# A nanobody interface with a PTS EIIB type-2 domain

Target, a PTS EIIB type-2 domain-containing protein from Bacillota (possibly one domain of it): MYKVLASCGAGIGSSMIIKKKIKEVFTELGYEVEITHESLGTAKSKAKEFDIIYTLAALKDNFEDSDGYEKVVGLKNIMSNDEIRDAAKRILGI

Starting binder, a 114-residue nanobody (VHH): DVQLQESGGGLVQAGGSLRLSCAASGSISSFFLVGWWRQAPGKEREFVARILSTGNILLADSVKGRFTISIDSAENTLALQMNRLKPEDTAVYYCFARNKNEYWGQGTQVTVSS

Predicted structure:
Amino acid sequence: MYKVLASCGAGIGSSMIIKKKIKEVFTELGYEVEITHESLGTAKSKAKEFDIIYTLAALKDNFEDSDGYEKVVGLKNIMSNDEIRDAAKRILGI
Amino acid sequence: DVQLQESGGGLVQAGGSLRLSCAASGSISSFFLVGWWRQAPGKEREFVARILSTGNILLADSVKGRFTISIDSAENTLALQMNRLKPEDTAVYYCFARNKNEYWGQGTQVTVSS
């Protein structure tokens, strides 16, 4: 089981979309996933507790000073399962 | 700047066991990901096992139930315990570590005879 953090900074709709897409991708890869969504500030403070962090490309630099920056993925398109999957493979070594 | 050195390889009969170790010149806990890859002659380097800094472990399907990966913080080493070895496990085994940079060891030969 992987622990995934999502932080879009956008409204409720974006939050629900990204969680759904992350769940789809990890299920397709054959892994269980625990997905937590947080505001940017909270996500930065929690980053080290998670295996991978998904945010928007425009928001990625907000994590520069966090302990988890190497695990932060800036998505260009939160609807893209390919983007989410490619990042998971790269970051998690799968 | 970080150096990784594997040890523990050798020749073993099928069904036997070996324990590989990887010593790091820097703190092994500073890496986001540490693990083992292997390369058999004429094949591409393939994933064996890795540990994330969160403690999350992944093993390749081909070694699940036979191999165990661990970190010894006191010795600052990454280990791979290999049990019930098969001839198809014959390969050079490489230690790998990643933070902002990626580091590979020189490799240690494991040969499993039938």

## The site

The site brings together both ends of the target chain, M1 and Y2 and the stretch from R90 to I94, along with target Y31, K48 to D51, and the helical pair E70 and K71. The binder meets it mainly through CDR2, with F32 of CDR1 and R98 of CDR3 alongside. Numbering is sequential along each chain and follows no antibody scheme.

All structures and binding changes here are computer predictions, not laboratory measurements. Each step mutates the baseline, the best binder so far, and is compared with it.

## Contacts across the three CDRs

Step 1, F32->H with L52->R, is predicted to impair binding severely. In the baseline, binder F32 rests against target K71 and I91, and binder L52 against target D51. The variant has no reliable docked position, so its contacts are unknown. Making both hydrophobic side chains polar may cost more than arginine could gain near an aspartate. The starting design remains the baseline.

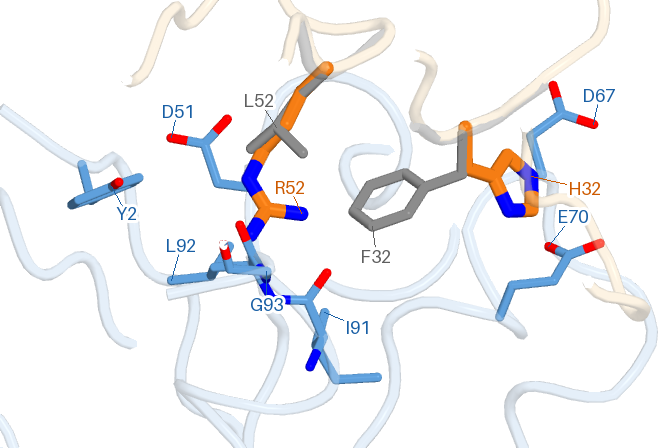
F32->H and L52->R overlaid on the baseline pose, with old side chains gray, new ones orange, and target residues including D51, E70 and I91 blue. These views use one predicted model apiece and draw its polar contacts as dashes; the text follows the consensus of the predictions, so the two can differ.

Step 2 combines T54->D with R98->I, and predicted binding falls sharply. Binder T54 lies against target D51 and hydrogen bonds to it, while binder R98 hydrogen bonds to the backbone of target R90 and I91. The variant cannot be placed with confidence, but either mutation could be responsible: aspartate would face a like charge, and an isoleucine side chain cannot donate hydrogen bonds.

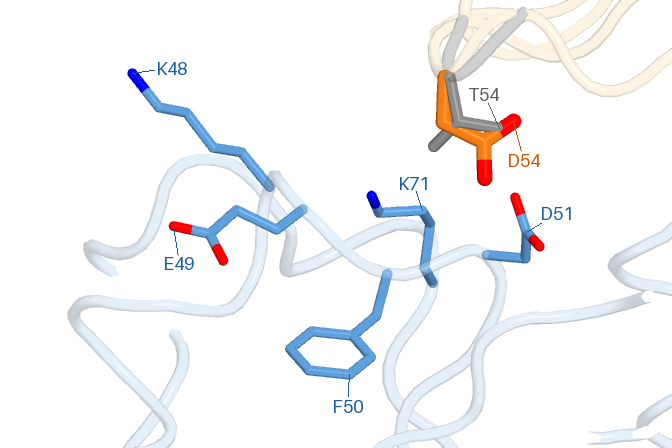
T54->D overlaid on the baseline pose, near target K48, E49, F50, D51 and K71.

In step 3, L33->R and N99->D greatly impair modelled binding. Binder L33 only grazes target I91, L92 and G93, and binder N99 only brushes target E70. Such light contacts do not explain so large a loss, and the variant gives no dependable pose to inspect.

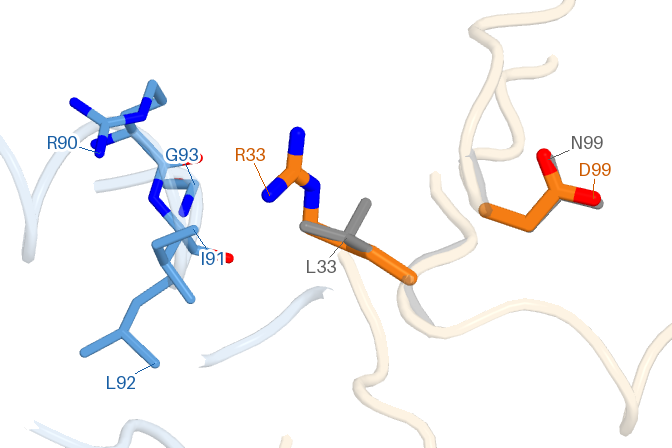
L33->R and N99->D overlaid on the baseline pose, with target R90 to G93.

## CDR2 beside target M1, Y2 and D51

Step 4, N56->D alone, is predicted to impair binding. Binder N56 hydrogen bonds to the backbone of target M1 and sits against target Y2. Aspartate has nearly the same shape, but is charged and lacks the amide's hydrogen bond donor. Its placement is uncertain, though the result suggests that the neutral amide matters here.

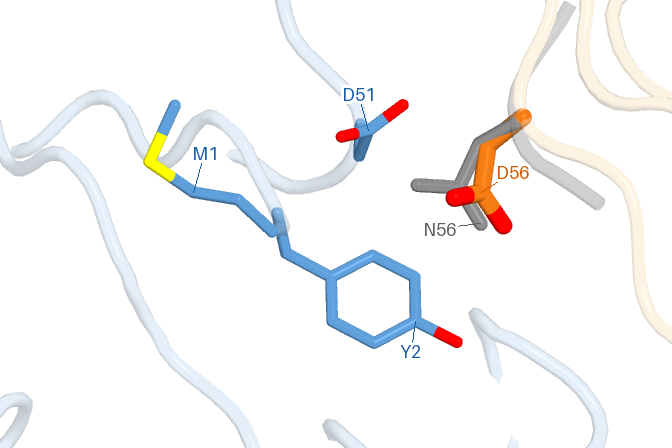
N56->D beside target M1, Y2 and D51.

Step 5 pairs N56->D with N99->G, which lowers predicted binding. Besides the amide facing target M1, this removes the binder side chain that brushes target E70, and no clear pose emerges. The loss is of the same order as with N56->D alone, so glycine offers no evident rescue.

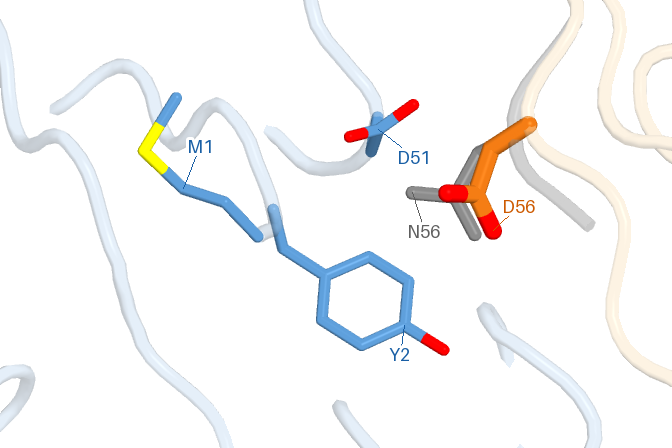
N56->D in the step 5 variant, with target M1, Y2 and D51.

With L52->I and T54->H, step 6 is expected to impair binding. Both original binder residues lie against target D51, and T54 also hydrogen bonds to it. The new contacts are unresolved. Isoleucine branches closer to the backbone than leucine, and histidine is bulkier than threonine, so either might upset the fit around that aspartate.

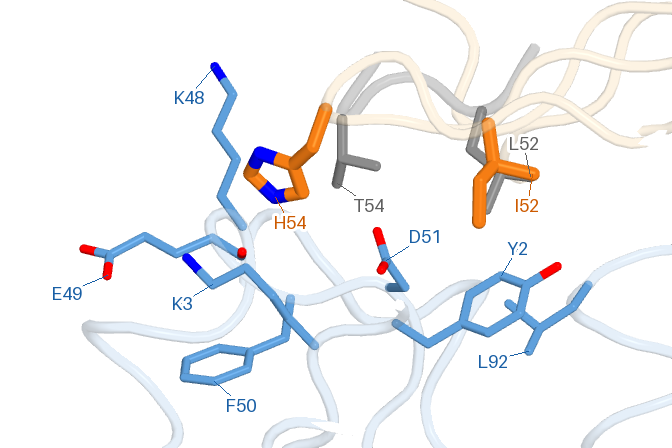
L52->I and T54->H among target residues including Y2, F50, D51 and L92.

## Around the target's C-terminus

Step 7 introduces L33->A and R98->T, and computed binding weakens. Alanine shortens a binder side chain that lightly touches target I91 to G93. Threonine is probably too short to reach the backbone of target R90 and I91 as binder R98 does. No trustworthy pose confirms this, and here, as in step 2, R98 changes along with another residue.

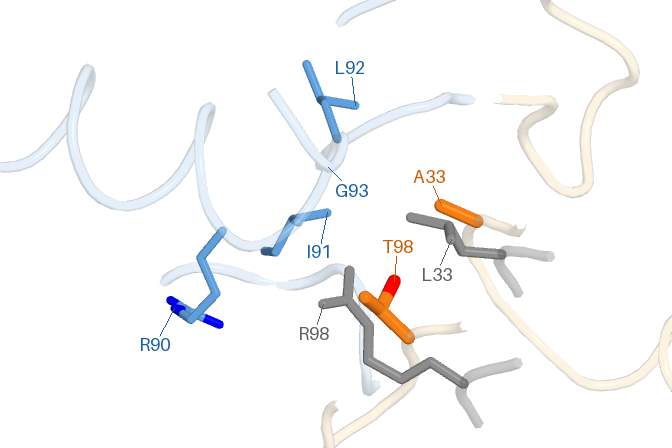
L33->A and R98->T beside target R90, I91, L92 and G93.

L33->F and L58->Y, in step 8, are predicted to impair binding. Binder L58 makes a hydrophobic contact with I94, the target's terminal residue, and binder L33 skims the target residues just before it. Aromatic rings may be too bulky for this stretch, although the variant's position is too uncertain to show a clash.

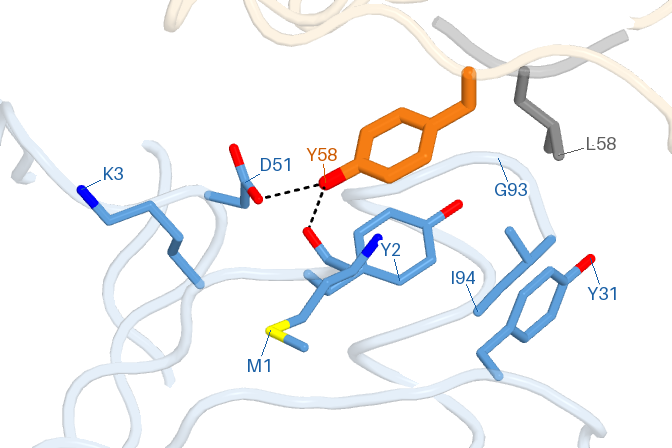
L58->Y with target residues including Y2, Y31, G93 and I94.

Step 9 makes G55->E together with L58->Y, at a large cost to predicted binding. The leucine against target I94 is again replaced, whereas binder G55 has no consistent target contact to lose. The variant does not dock convincingly. Glycine allows backbone turns that glutamate disfavors, so a distorted CDR2 is one possibility, but this pair does not isolate it.

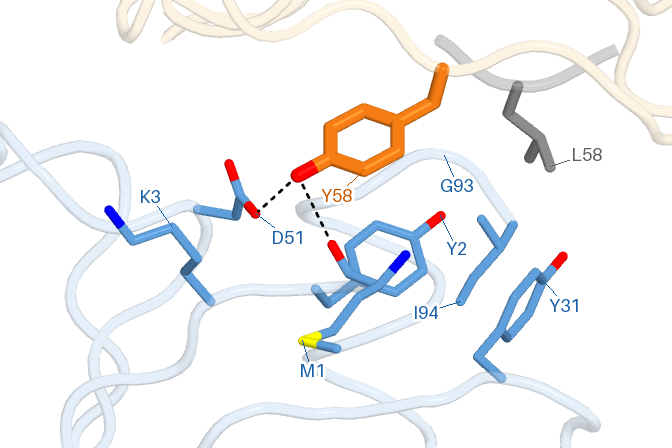
L58->Y in the step 9 variant, with target residues including M1, Y31 and I94.

In step 10, R50->K with L52->V is predicted to impair binding strongly. Binder R50 links the two ends of the target, hydrogen bonding to target Y2 and the backbone of target L92. Lysine keeps the charge but may not span both partners as arginine's broad guanidinium group does, and valine may fall short of target D51. Neither idea can be checked without a reliable pose.

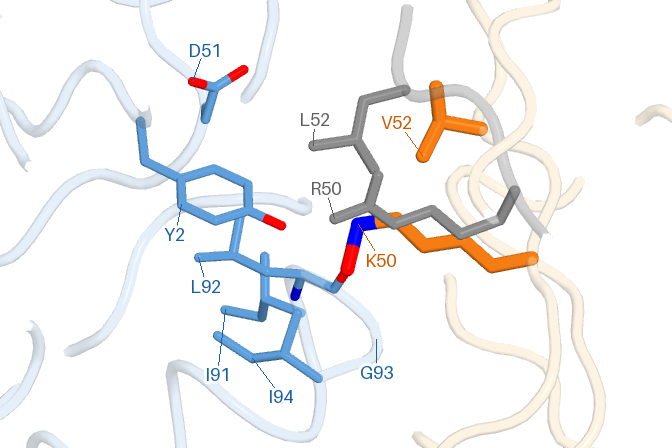
R50->K and L52->V with target Y2, D51 and I91 to I94.

## CDR2 and the target's N-terminus

Step 11 is the single mutation N56->H, and it impairs modelled binding. Histidine can form hydrogen bonds, but its ring may not reproduce asparagine's fit against target Y2 and the backbone of target M1. Where it sits is unclear. Together with N56->D, this suggests that the position needs the amide's particular size and bonding pattern, beyond mere polarity.

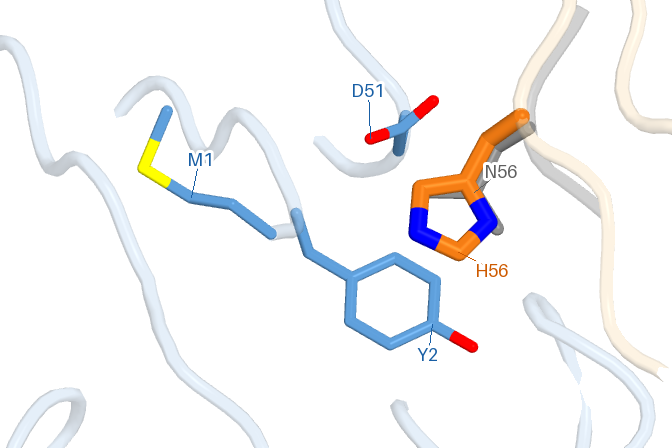
N56->H beside target M1, Y2 and D51.

Step 12, N56->K plus L58->I, brings a steep drop in predicted binding. A long, charged side chain replaces the amide at target M1, and a differently branched one replaces the leucine at target I94. The new contacts cannot be assigned. The loss fits a preference for asparagine at binder position 56, though isoleucine may contribute.

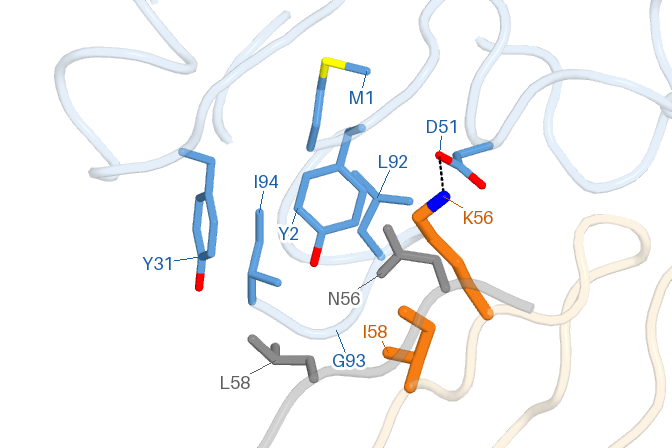
N56->K and L58->I with target residues including M1, Y2 and I94.

## CDR1 and CDR2 near target K71

Step 13 combines F32->W and L52->H, which are predicted to impair binding severely. Tryptophan enlarges the binder ring lying against target K71 and I91, and histidine puts a polar ring where leucine meets target D51. Crowding is a plausible cause, but the variant has no well-defined pose and the two effects cannot be separated.

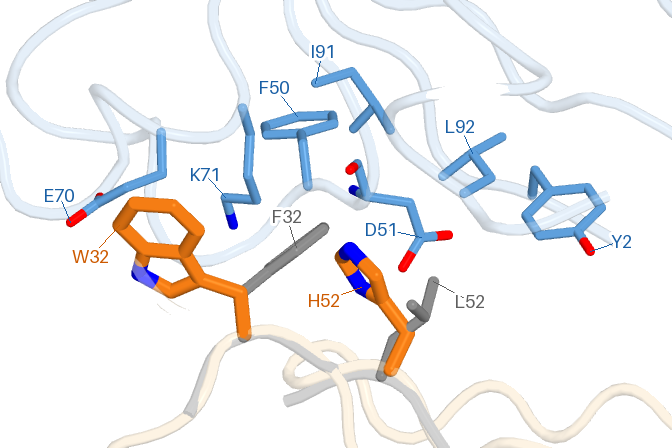
F32->W and L52->H overlaid on the baseline pose, with target residues including D51, K71 and I91.

Step 14, F32->V alone, is predicted to improve binding greatly. Where binder F32 lies against target K71 and I91, V32 lies against target E70 and K71. Elsewhere, binder L52 gains a contact with target Y2. A compact hydrophobic side chain may suit the nonpolar stems of the glutamate and lysine and let CDR2 settle better, which would also fit the poor showing of the variants with histidine or tryptophan here. F32->V is carried into the baseline.

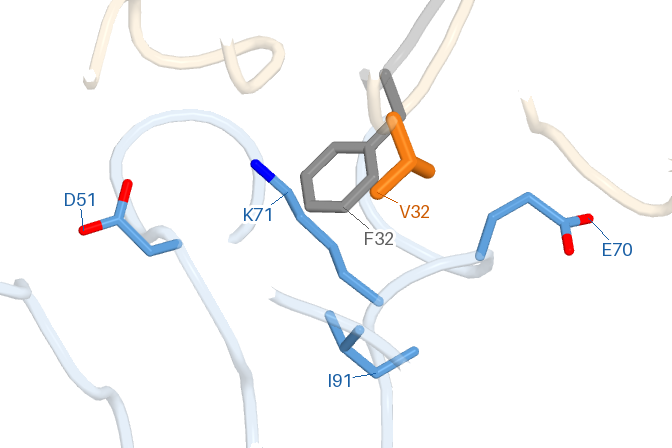
F32->V with target D51, E70, K71 and I91.

Step 15 adds S53->D and N99->K, and predicted binding improves. In the baseline, binder S53 hydrogen bonds to target K71, whereas D53 lies against that lysine and forms a salt bridge with it. Binder K99, like the asparagine before it, only brushes target E70, and binder V32 loses its contact with that glutamate. The salt bridge is a plausible source of the gain, but neither mutation is tested alone. Both join F32->V in the baseline.

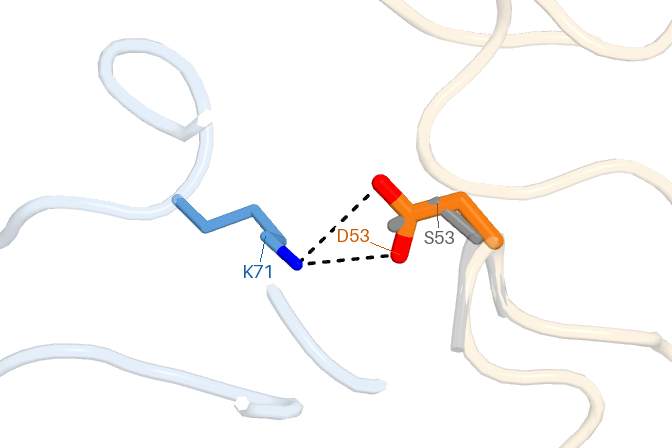
S53->D beside target K71.

In step 16, L33->G with D53->V is expected to impair binding heavily. Valine cannot keep the salt bridge from binder D53 to target K71. Glycine removes the side chain that grazes target I91 to G93 and may also loosen CDR1. The variant cannot be positioned reliably and either mutation could be the cause, so both are left out of the baseline.

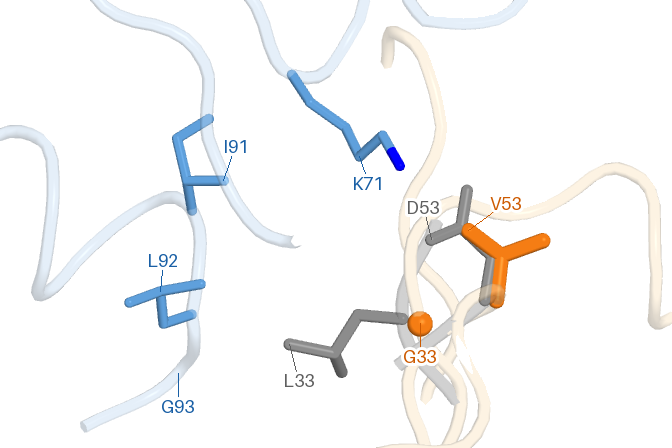
L33->G and D53->V overlaid on the baseline pose, with target K71, I91, L92 and G93.

## The whole interface

The best design overall comes from step 15 and carries F32->V, S53->D and N99->K. Its predicted binding is far better than that of the starting design, and its interface is modelled with moderate confidence.

Best design: DVQLQESGGGLVQAGGSLRLSCAASGSISSFVLVGWWRQAPGKEREFVARILDTGNILLADSVKGRFTISIDSAENTLALQMNRLKPEDTAVYYCFARKKNEYWGQGTQVTVSS

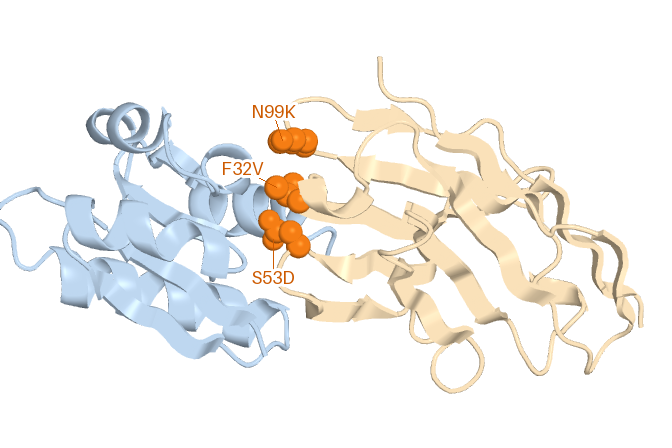
The final complex, with the target pale blue, the binder pale orange, and side chains that differ from the start as orange spheres.

At target K71, the predictions favor a small hydrophobic side chain at binder position 32, where valine gives the only gain traced to a single mutation. They also favor an aspartate at binder position 53 that pairs with the same lysine, at least in combination with K99 at the binder's edge.

Elsewhere they favor the starting residues. Binder R50 and R98 supply long hydrogen bond donors for the target backbone from R90 to L92, with R50 also reaching target Y2. Binder T54 offers a small hydroxyl-bearing side chain that bonds to target D51 and rests on target F50, and binder N56 offers a neutral amide at target M1 and Y2. Leucines complete the packing, binder L52 against target D51 and L92, and binder L58 against target I94.

The predictions most directly disfavor replacing binder N56. On the weaker evidence of paired mutations, they also disfavor histidine or tryptophan at binder position 32, an acid or a ring at 54, the loss of either arginine or of G55, and changes to the leucines at 33, 52 and 58, even conservative ones.